# Mutating a minibinder against the phosphohistidine phosphatase SixA

The starting design was an 86-residue minibinder that laid a four-stranded sheet against its target, the phosphohistidine phosphatase SixA. All structures and binding effects described here were computed, not measured.

Target sequence: MHELILLRHAEAQPATSGANDQNRRLSGRGEQEAKAAGKWLASHGVKVDRVLCSPSERTRATAELALNAYGKAPATEFADDIYEATPGELLALLDQYGDAGTVMLVGHNPGIERLVALLVEGRSDEFRGMPPAGLAVLHLNGTLEPGNARLDAFWSP

Starting design: GIRISVSEVDDEHNPNPYLTAFVEVIYYSEKPEDKEKIVKIIKELLKEIFKELKKKGIKYVIVEIIAFVKSEGRGYGVVVEKIKLN

The two are predicted to dock like this:
Amino acid sequence: MHELILLRHAEAQPATSGANDQNRRLSGRGEQEAKAAGKWLASHGVKVDRVLCSPSERTRATAELALNAYGKAPATEFADDIYEATPGELLALLDQYGDAGTVMLVGHNPGIERLVALLVEGRSDEFRGMPPAGLAVLHLNGTLEPGNARLDAFWSP
Amino acid sequence: GIRISVSEVDDEHNPNPYLTAFVEVIYYSEKPEDKEKIVKIIKELLKEIFKELKKKGIKYVIVEIIAFVKSEGRGYGVVVEKIKLN
Repeated sequence: MHELILLRHAEAQPATSGANDQNRRLSGRGEQEAKAAGKWLASHGVKVDRVLCSPSERTRATAELALNAYGKAPATEFADDIYEATPGELLALLDQYGDAGTVMLVGHNPGIERLVALLVEGRSDEFRGMPPAGLAVLHLNGTLEPGNARLDAFWSP
Repeated sequence: GIRISVSEVDDEHNPNPYLTAFVEVIYYSEKPEDKEKIVKIIKELLKEIFKELKKKGIKYVIVEIIAFVKSEGRGYGVVVEKIKLN
């Protein structure tokens, strides 16, 4: 893996008491945000080889809308481990994809924003925050060691 | 070396009025079997930190341990362990 794209799901409907959190849907704004993220990837010539996506409705919808706007259909895998993942748990998952070129992972805060900080700054508590449908493009030097990634882009709708 | 950081987390999946502290420990190891020894040392070091966090109203502590374990060649494998303390 030489490039990692971290995409936070787009804006979701408010949480509802008693409802299953995994079933929360995107808001109308969230749908437009997800499309914008896909358009951004296309317009910047990003070549995604594989997608790892959390199984929640909001991450699935974000990935679907983004990839449709991106105009390509890379192999997409759903991984239960992304839901509620800490930055270290995301890192351990990504370690299993070391032979992939460019991986996009669609997930949740705080795991996503903290993983960006861990890889770029060397500390997960030095995070800058990631808005809904925000994405980070990280260049890796063949390693997932803290502080060794270059932040090539940090973008949000 | 061992790096320890502590921060408060508003978890989007479980927005709870309780404060949750996130403790992250990162270390490098020549052997995966050293994990049990390192975890024991970390728990001993965290006893005082946990006491102080409880005094501040922290109810849950998530400890994340990220081990970079040497593999063939010069690469590292990643092993993670998460511990919830209450």

The binder's sheet covered the target from Thr86 to Asp95, where a loop runs into a helix, with binder Glu64 hydrogen-bonded near the helix's start. Binder Ile26, Tyr28, Phe68 and Tyr76 met the target loop around Glu145, while binder Glu24 reached target Ser124. A binder loop placed Glu12 between the target's Arg8 and Arg58. This design served as the first lead.

## 1. E12T/E64Q/K82E

E12T/E64Q/K82E was predicted to render the binder far less sticky toward the target. In the current lead, binder Glu12 formed salt bridges with target Arg8 and Arg58, binder Glu64 hydrogen-bonded to target Thr86 and the Gly88 backbone, and binder Lys82 paired with target Glu89.

The mutations neutralized both glutamates and reversed the lysine's charge. The new design could not be placed reliably on the target, and no single mutation could be blamed. All were discarded.

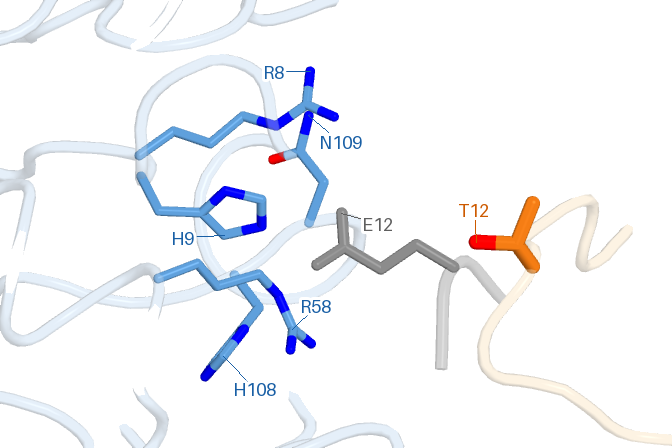
E12T near target Arg8, Arg58 and His108, with the old side chain gray, the new one orange and target residues blue. Dashes in these pictures mark polar contacts in a single prediction; the text follows the consensus of the predictions, so the two can differ.

## 2. E64V

E64V made predicted binding far weaker. On the binder's third strand, Glu64 had rested against target Gly88, hydrogen-bonding to its backbone and to target Thr86. A carboxylate suits the start of a helix, where backbone NH groups often lack partners. Valine's side chain cannot accept hydrogen bonds, which may be why no dependable complex emerged. The current lead kept its glutamate.

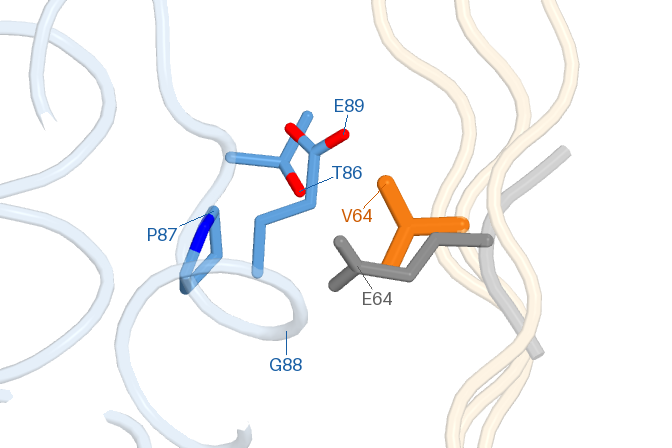
E64V beside target Thr86, Pro87, Gly88 and Glu89.

## 3. V9F/E24R/F68E

Our model suggested that V9F/E24R/F68E greatly hindered recognition of the target. The binder's loop residue Val9 had only grazed the target, but its Glu24 had hydrogen-bonded to target Ser124, and its Phe68 had nestled against target Leu91, Leu144, Glu145 and Pro146.

A glutamate seemed a poor match for that largely nonpolar patch, which already held an acid. With several mutations and no trustworthy pose, however, the cause stayed open, and the design was dropped.

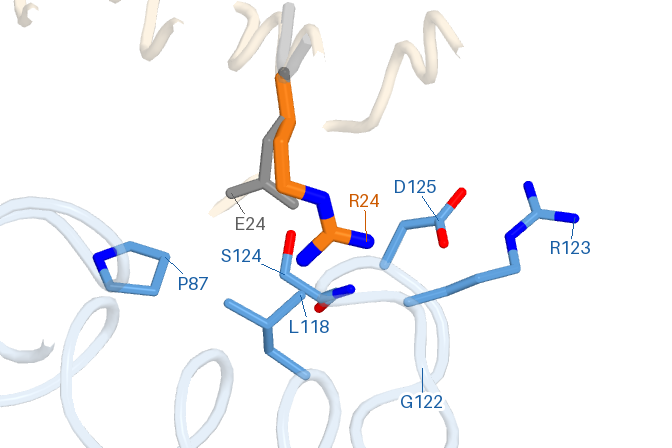
E24R laid onto the earlier design's pose, near target Pro87, Arg123, Ser124 and Asp125.

## 4. D10K/Y28K/E44K

In the calculations, D10K/Y28K/E44K rendered the binder less sticky. Binder Tyr28, on the second strand, had both leaned on target Glu145 and hydrogen-bonded to it, whereas lysine formed a salt bridge there. Binder positions 10, in a loop, and 44, in the helix, had no lasting target contact before or after.

Elsewhere, binder Arg3 lost its hydrogen bond to target Gly122 and sat near the like charge of target Arg123, and binder Glu12 lost its hydrogen bonds to target His9 and His108. The new salt bridge apparently did not offset the other changes, and the current lead stood.

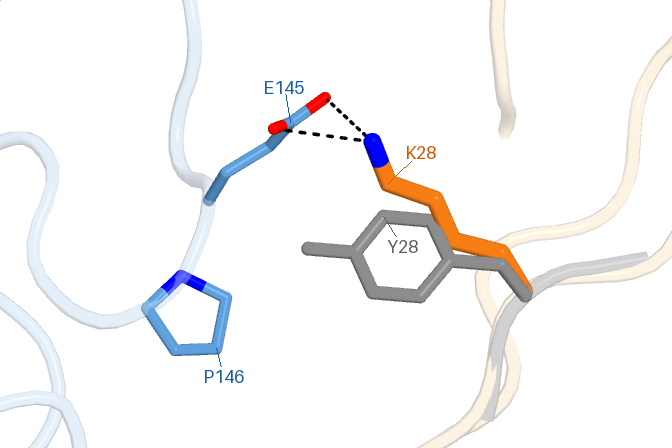
Y28K next to target Glu145 and Pro146.

## 5. E24R

E24R alone made computed binding far weaker. Binder Glu24, on the second strand, had hydrogen-bonded to target Ser124. Arginine is longer, donates hydrogen bonds instead of accepting them, and might be repelled by target Arg123, although no reliable pose was available to confirm this. The mutation was rejected, and could by itself have accounted for the result of design 3.

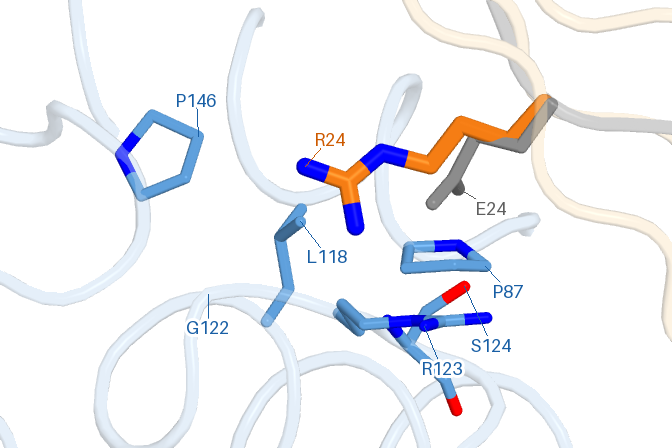
E24R superimposed on the earlier design's pose, with target Leu118, Gly122, Arg123 and Ser124.

## 6. R3A

Our model suggested that R3A had little effect on recognition of the target. Alanine removed the hydrogen bond from the binder's first strand to the backbone of target Gly122. Other contacts shifted both ways: binder Tyr76, for example, gained a hydrogen bond to the backbone of target Leu91, while binder Phe68 left target Leu144. The arginine appeared dispensable, but the mutation brought no advantage and was not kept.

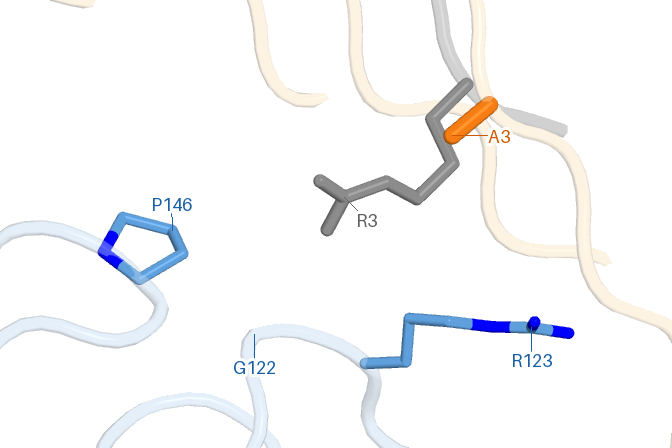
R3A near target Gly122, Arg123 and Pro146.

## 7. G75I

G75I was predicted to render the binder stickier toward the target. Lacking a side chain, Gly75 on the binder's fourth strand had made no consistent contact. Isoleucine reached Leu91 and Asp95 on the target helix, although binder Phe68 lost touch with target Leu144.

The gain plausibly came from covering nonpolar surface, and a beta-branched residue also suits a strand better than glycine does. This design became the current lead.

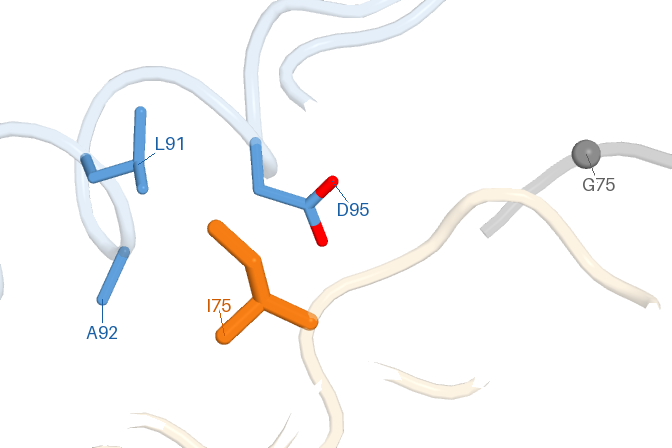
G75I with the old binder laid onto the new pose, beside target Leu91, Ala92 and Asp95.

## 8. Y18E/I62L/F68W

Y18E/I62L/F68W made predicted binding stronger. In the current lead, Phe68 on the binder's third strand lay against only Glu145 of the target, whereas the larger tryptophan ring spanned Leu144, Glu145 and Pro146. Binder Phe22 also gained contact with target Arg114.

Binder loop position 18 stayed out of steady contact, and position 62 merely brushed target Thr86 with either side chain. Tryptophan was therefore the likeliest contributor, though it was never tested alone. All three mutations joined G75I in the current lead.

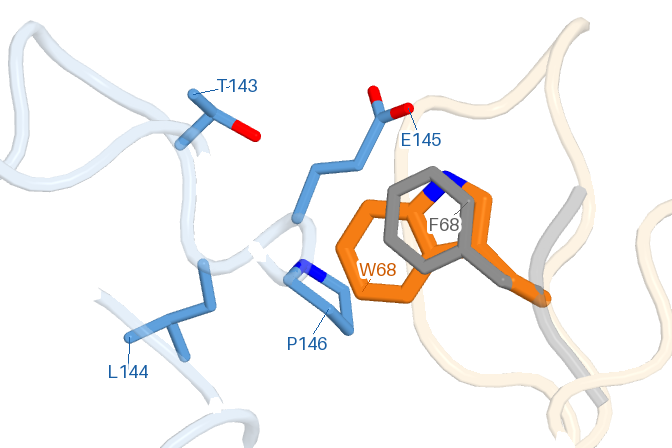
F68W against target Thr143, Leu144, Glu145 and Pro146.

## 9. L62I/E64D/K84S

Our model suggested that L62I/E64D/K84S left recognition about the same. Despite being shorter, binder Asp64 preserved the hydrogen bonds to target Thr86 and the Gly88 backbone, supporting the idea that the carboxylate mattered more than its reach. Binder position 62 still only skimmed target Thr86, and position 84 on the fourth strand remained uninvolved. The current lead was unchanged.

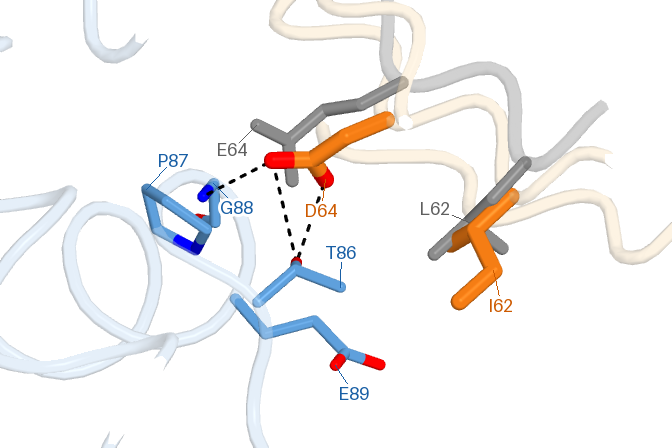
E64D and L62I near target Thr86, Pro87, Gly88 and Glu89.

## 10. F22L/R74K/V78G

As modelled, F22L/R74K/V78G rendered the binder much less sticky. On the binder's second strand, Leu22 kept phenylalanine's contact with target Pro87 but not with Arg114. On its fourth strand, Lys74 failed to maintain arginine's salt bridge to target Asp95, and Gly78 hardly reached target Gly88 and Glu89, which valine had covered.

Each mutation shrank a contacting side chain, and new contacts from binder Val9 and Glu12 seemingly could not compensate. Their separate costs were unknown, and none was retained.

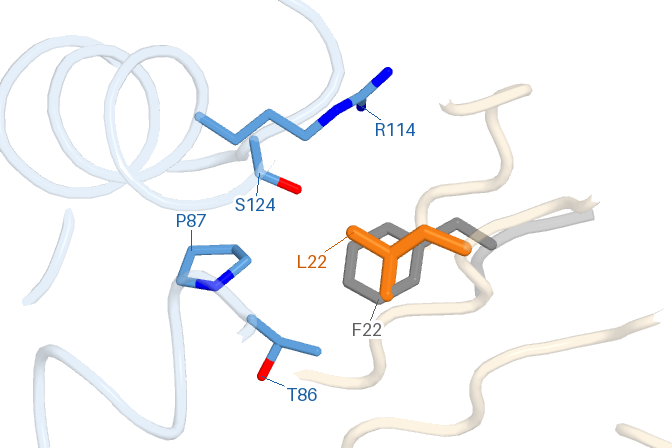
F22L among target Thr86, Pro87, Arg114 and Ser124.

## 11. E64Y

E64Y made computed binding much weaker. The binder's new tyrosine lay across target Thr86, Pro87 and Gly88 and hydrogen-bonded to target Ser124, but glutamate's hydrogen bonds at the helix start were gone. Binder Ile75 and Val78 also lost some packing along that helix. As with valine, the missing carboxylate was a likely cause, and the current lead kept Glu64.

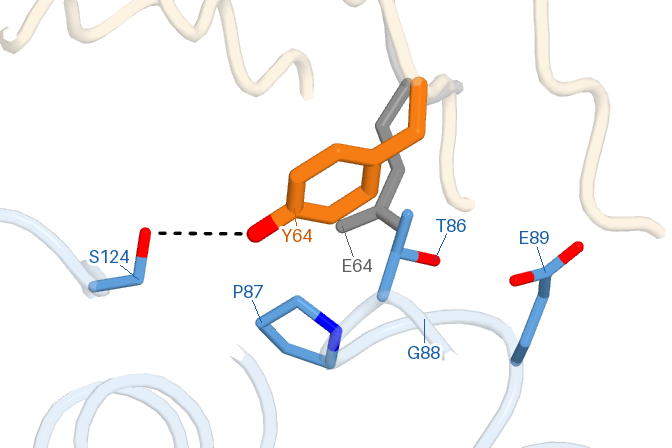
E64Y with target Thr86, Pro87, Gly88 and Ser124.

## 12. E12H

Our model suggested that E12H did not appreciably affect recognition. In the current lead, binder Glu12 no longer made its original salt bridges and simply rested on target Asn109. Histidine made no persistent contact at all, so this loop position seemed to contribute little by this stage. The mutation was not adopted.

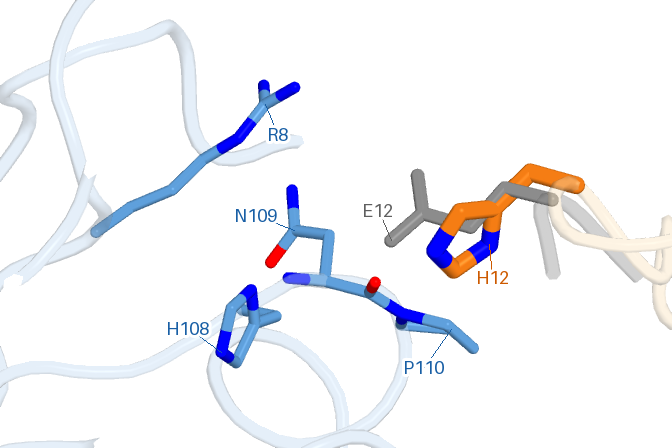
E12H near target Arg8, His108, Asn109 and Pro110.

## 13. I66T

I66T was predicted to leave the binder about as sticky as before. Ile66, on the binder's third strand, had sat against target Gly88, which the smaller threonine scarcely reached. Binder Tyr28 gained a hydrogen bond to target Glu145 and binder Trp68 met target Leu91, while binder Arg74 lost its salt bridge and Ile75 some packing. These shifts may have cancelled out, and Ile66 stayed.

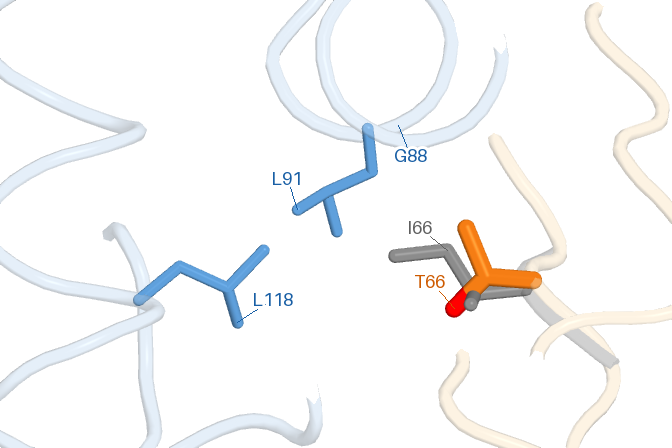
I66T facing target Gly88, Leu91 and Leu118.

## 14. I66E

I66E made predicted binding far weaker. Glutamate gave up isoleucine's packing and made only glancing contact with target Gly88, Leu91 and Leu118, while binder Tyr28 and Ile75 lost packing too. Since threonine had been tolerated, the likelier problem was a charge beside the target's leucines, where it would shed water without gaining a partner. The design was set aside.

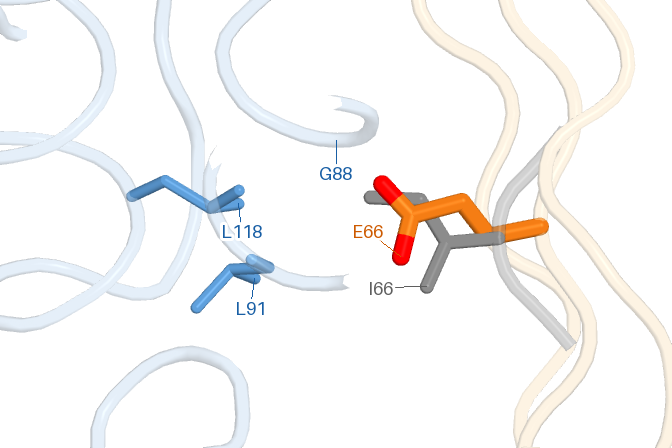
I66E facing target Gly88, Leu91 and Leu118.

## 15. E64S/I75R/V78T

Our model suggested that E64S/I75R/V78T severely hindered recognition. The binder lost its carboxylate at position 64, gained a charge where Ile75 had covered target Leu91, Ala92 and Asp95, and gained a hydroxyl where Val78 had met target Gly88 and Glu89. No convincing pose was found. Earlier results made E64S a suspect, but the effects could not be separated, and the current lead held.

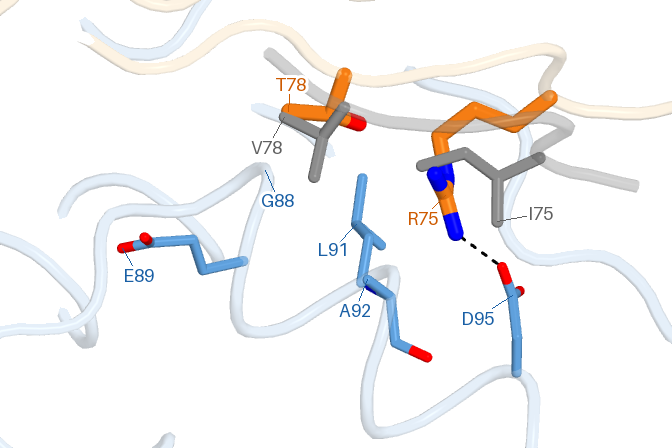
I75R and V78T along target Gly88, Glu89, Leu91, Ala92 and Asp95.

## 16. S7N

In the prediction, S7N rendered the binder neither notably more nor less sticky. Ser7, on the binder's first strand, had hydrogen-bonded to target Arg114, whereas asparagine only brushed target Arg114, Asp125 and Phe127. Binder Glu12 and His13 also lost their packing. These contacts appeared to matter little, and the mutation was not carried forward.

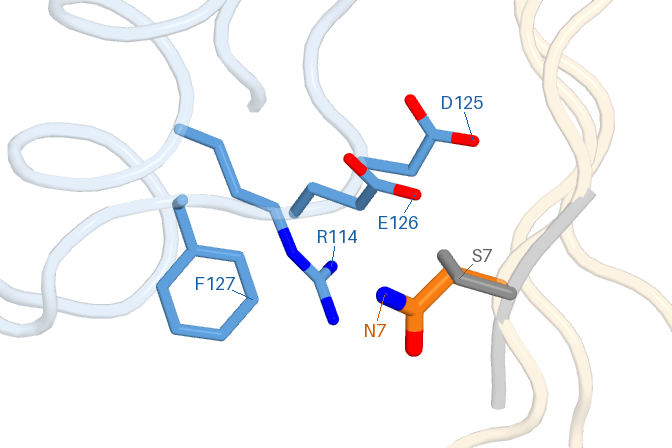
S7N near target Arg114, Asp125 and Phe127.

## The final design and what SixA wants from a binder

The best design overall was design 8, carrying Y18E/I62L/F68W/G75I. Its predicted binding was far better than that of the starting design, and its interface was modelled with confidence.

Final design: GIRISVSEVDDEHNPNPELTAFVEVIYYSEKPEDKEKIVKIIKELLKEIFKELKKKGIKYVLVEIIAWVKSEGRIYGVVVEKIKLN

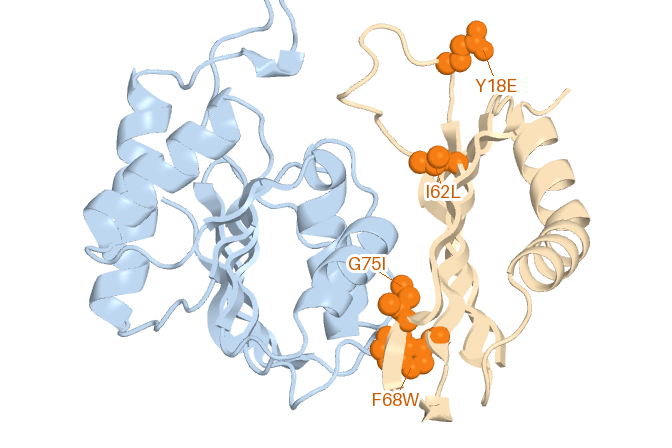
The whole final complex, with the target pale blue, the binder pale orange and side chains that differ from the start as orange spheres.

The predictions favored a binder sheet with polar anchors and broad packing around them. Binder position 64 called for a carboxylate, glutamate or aspartate, facing target Thr86 and Gly88, and glutamate at position 24 suited target Ser124. Isoleucine at binder position 75 improved on glycine against the target helix. On the weaker evidence of combined mutations, the predictions also favored binder Trp68 and Tyr28 at the target's Glu145 loop, along with keeping binder Phe22, Arg74 and Val78.

Binder positions 3, 7 and 12 tolerated the single mutations tried, and position 66 accepted either of two uncharged, beta-branched residues. The changes to avoid, by these predictions, were removing the carboxylate at 64, placing arginine at 24, setting a negative charge at 66 beside the target's leucines, and trimming several contacting side chains at once.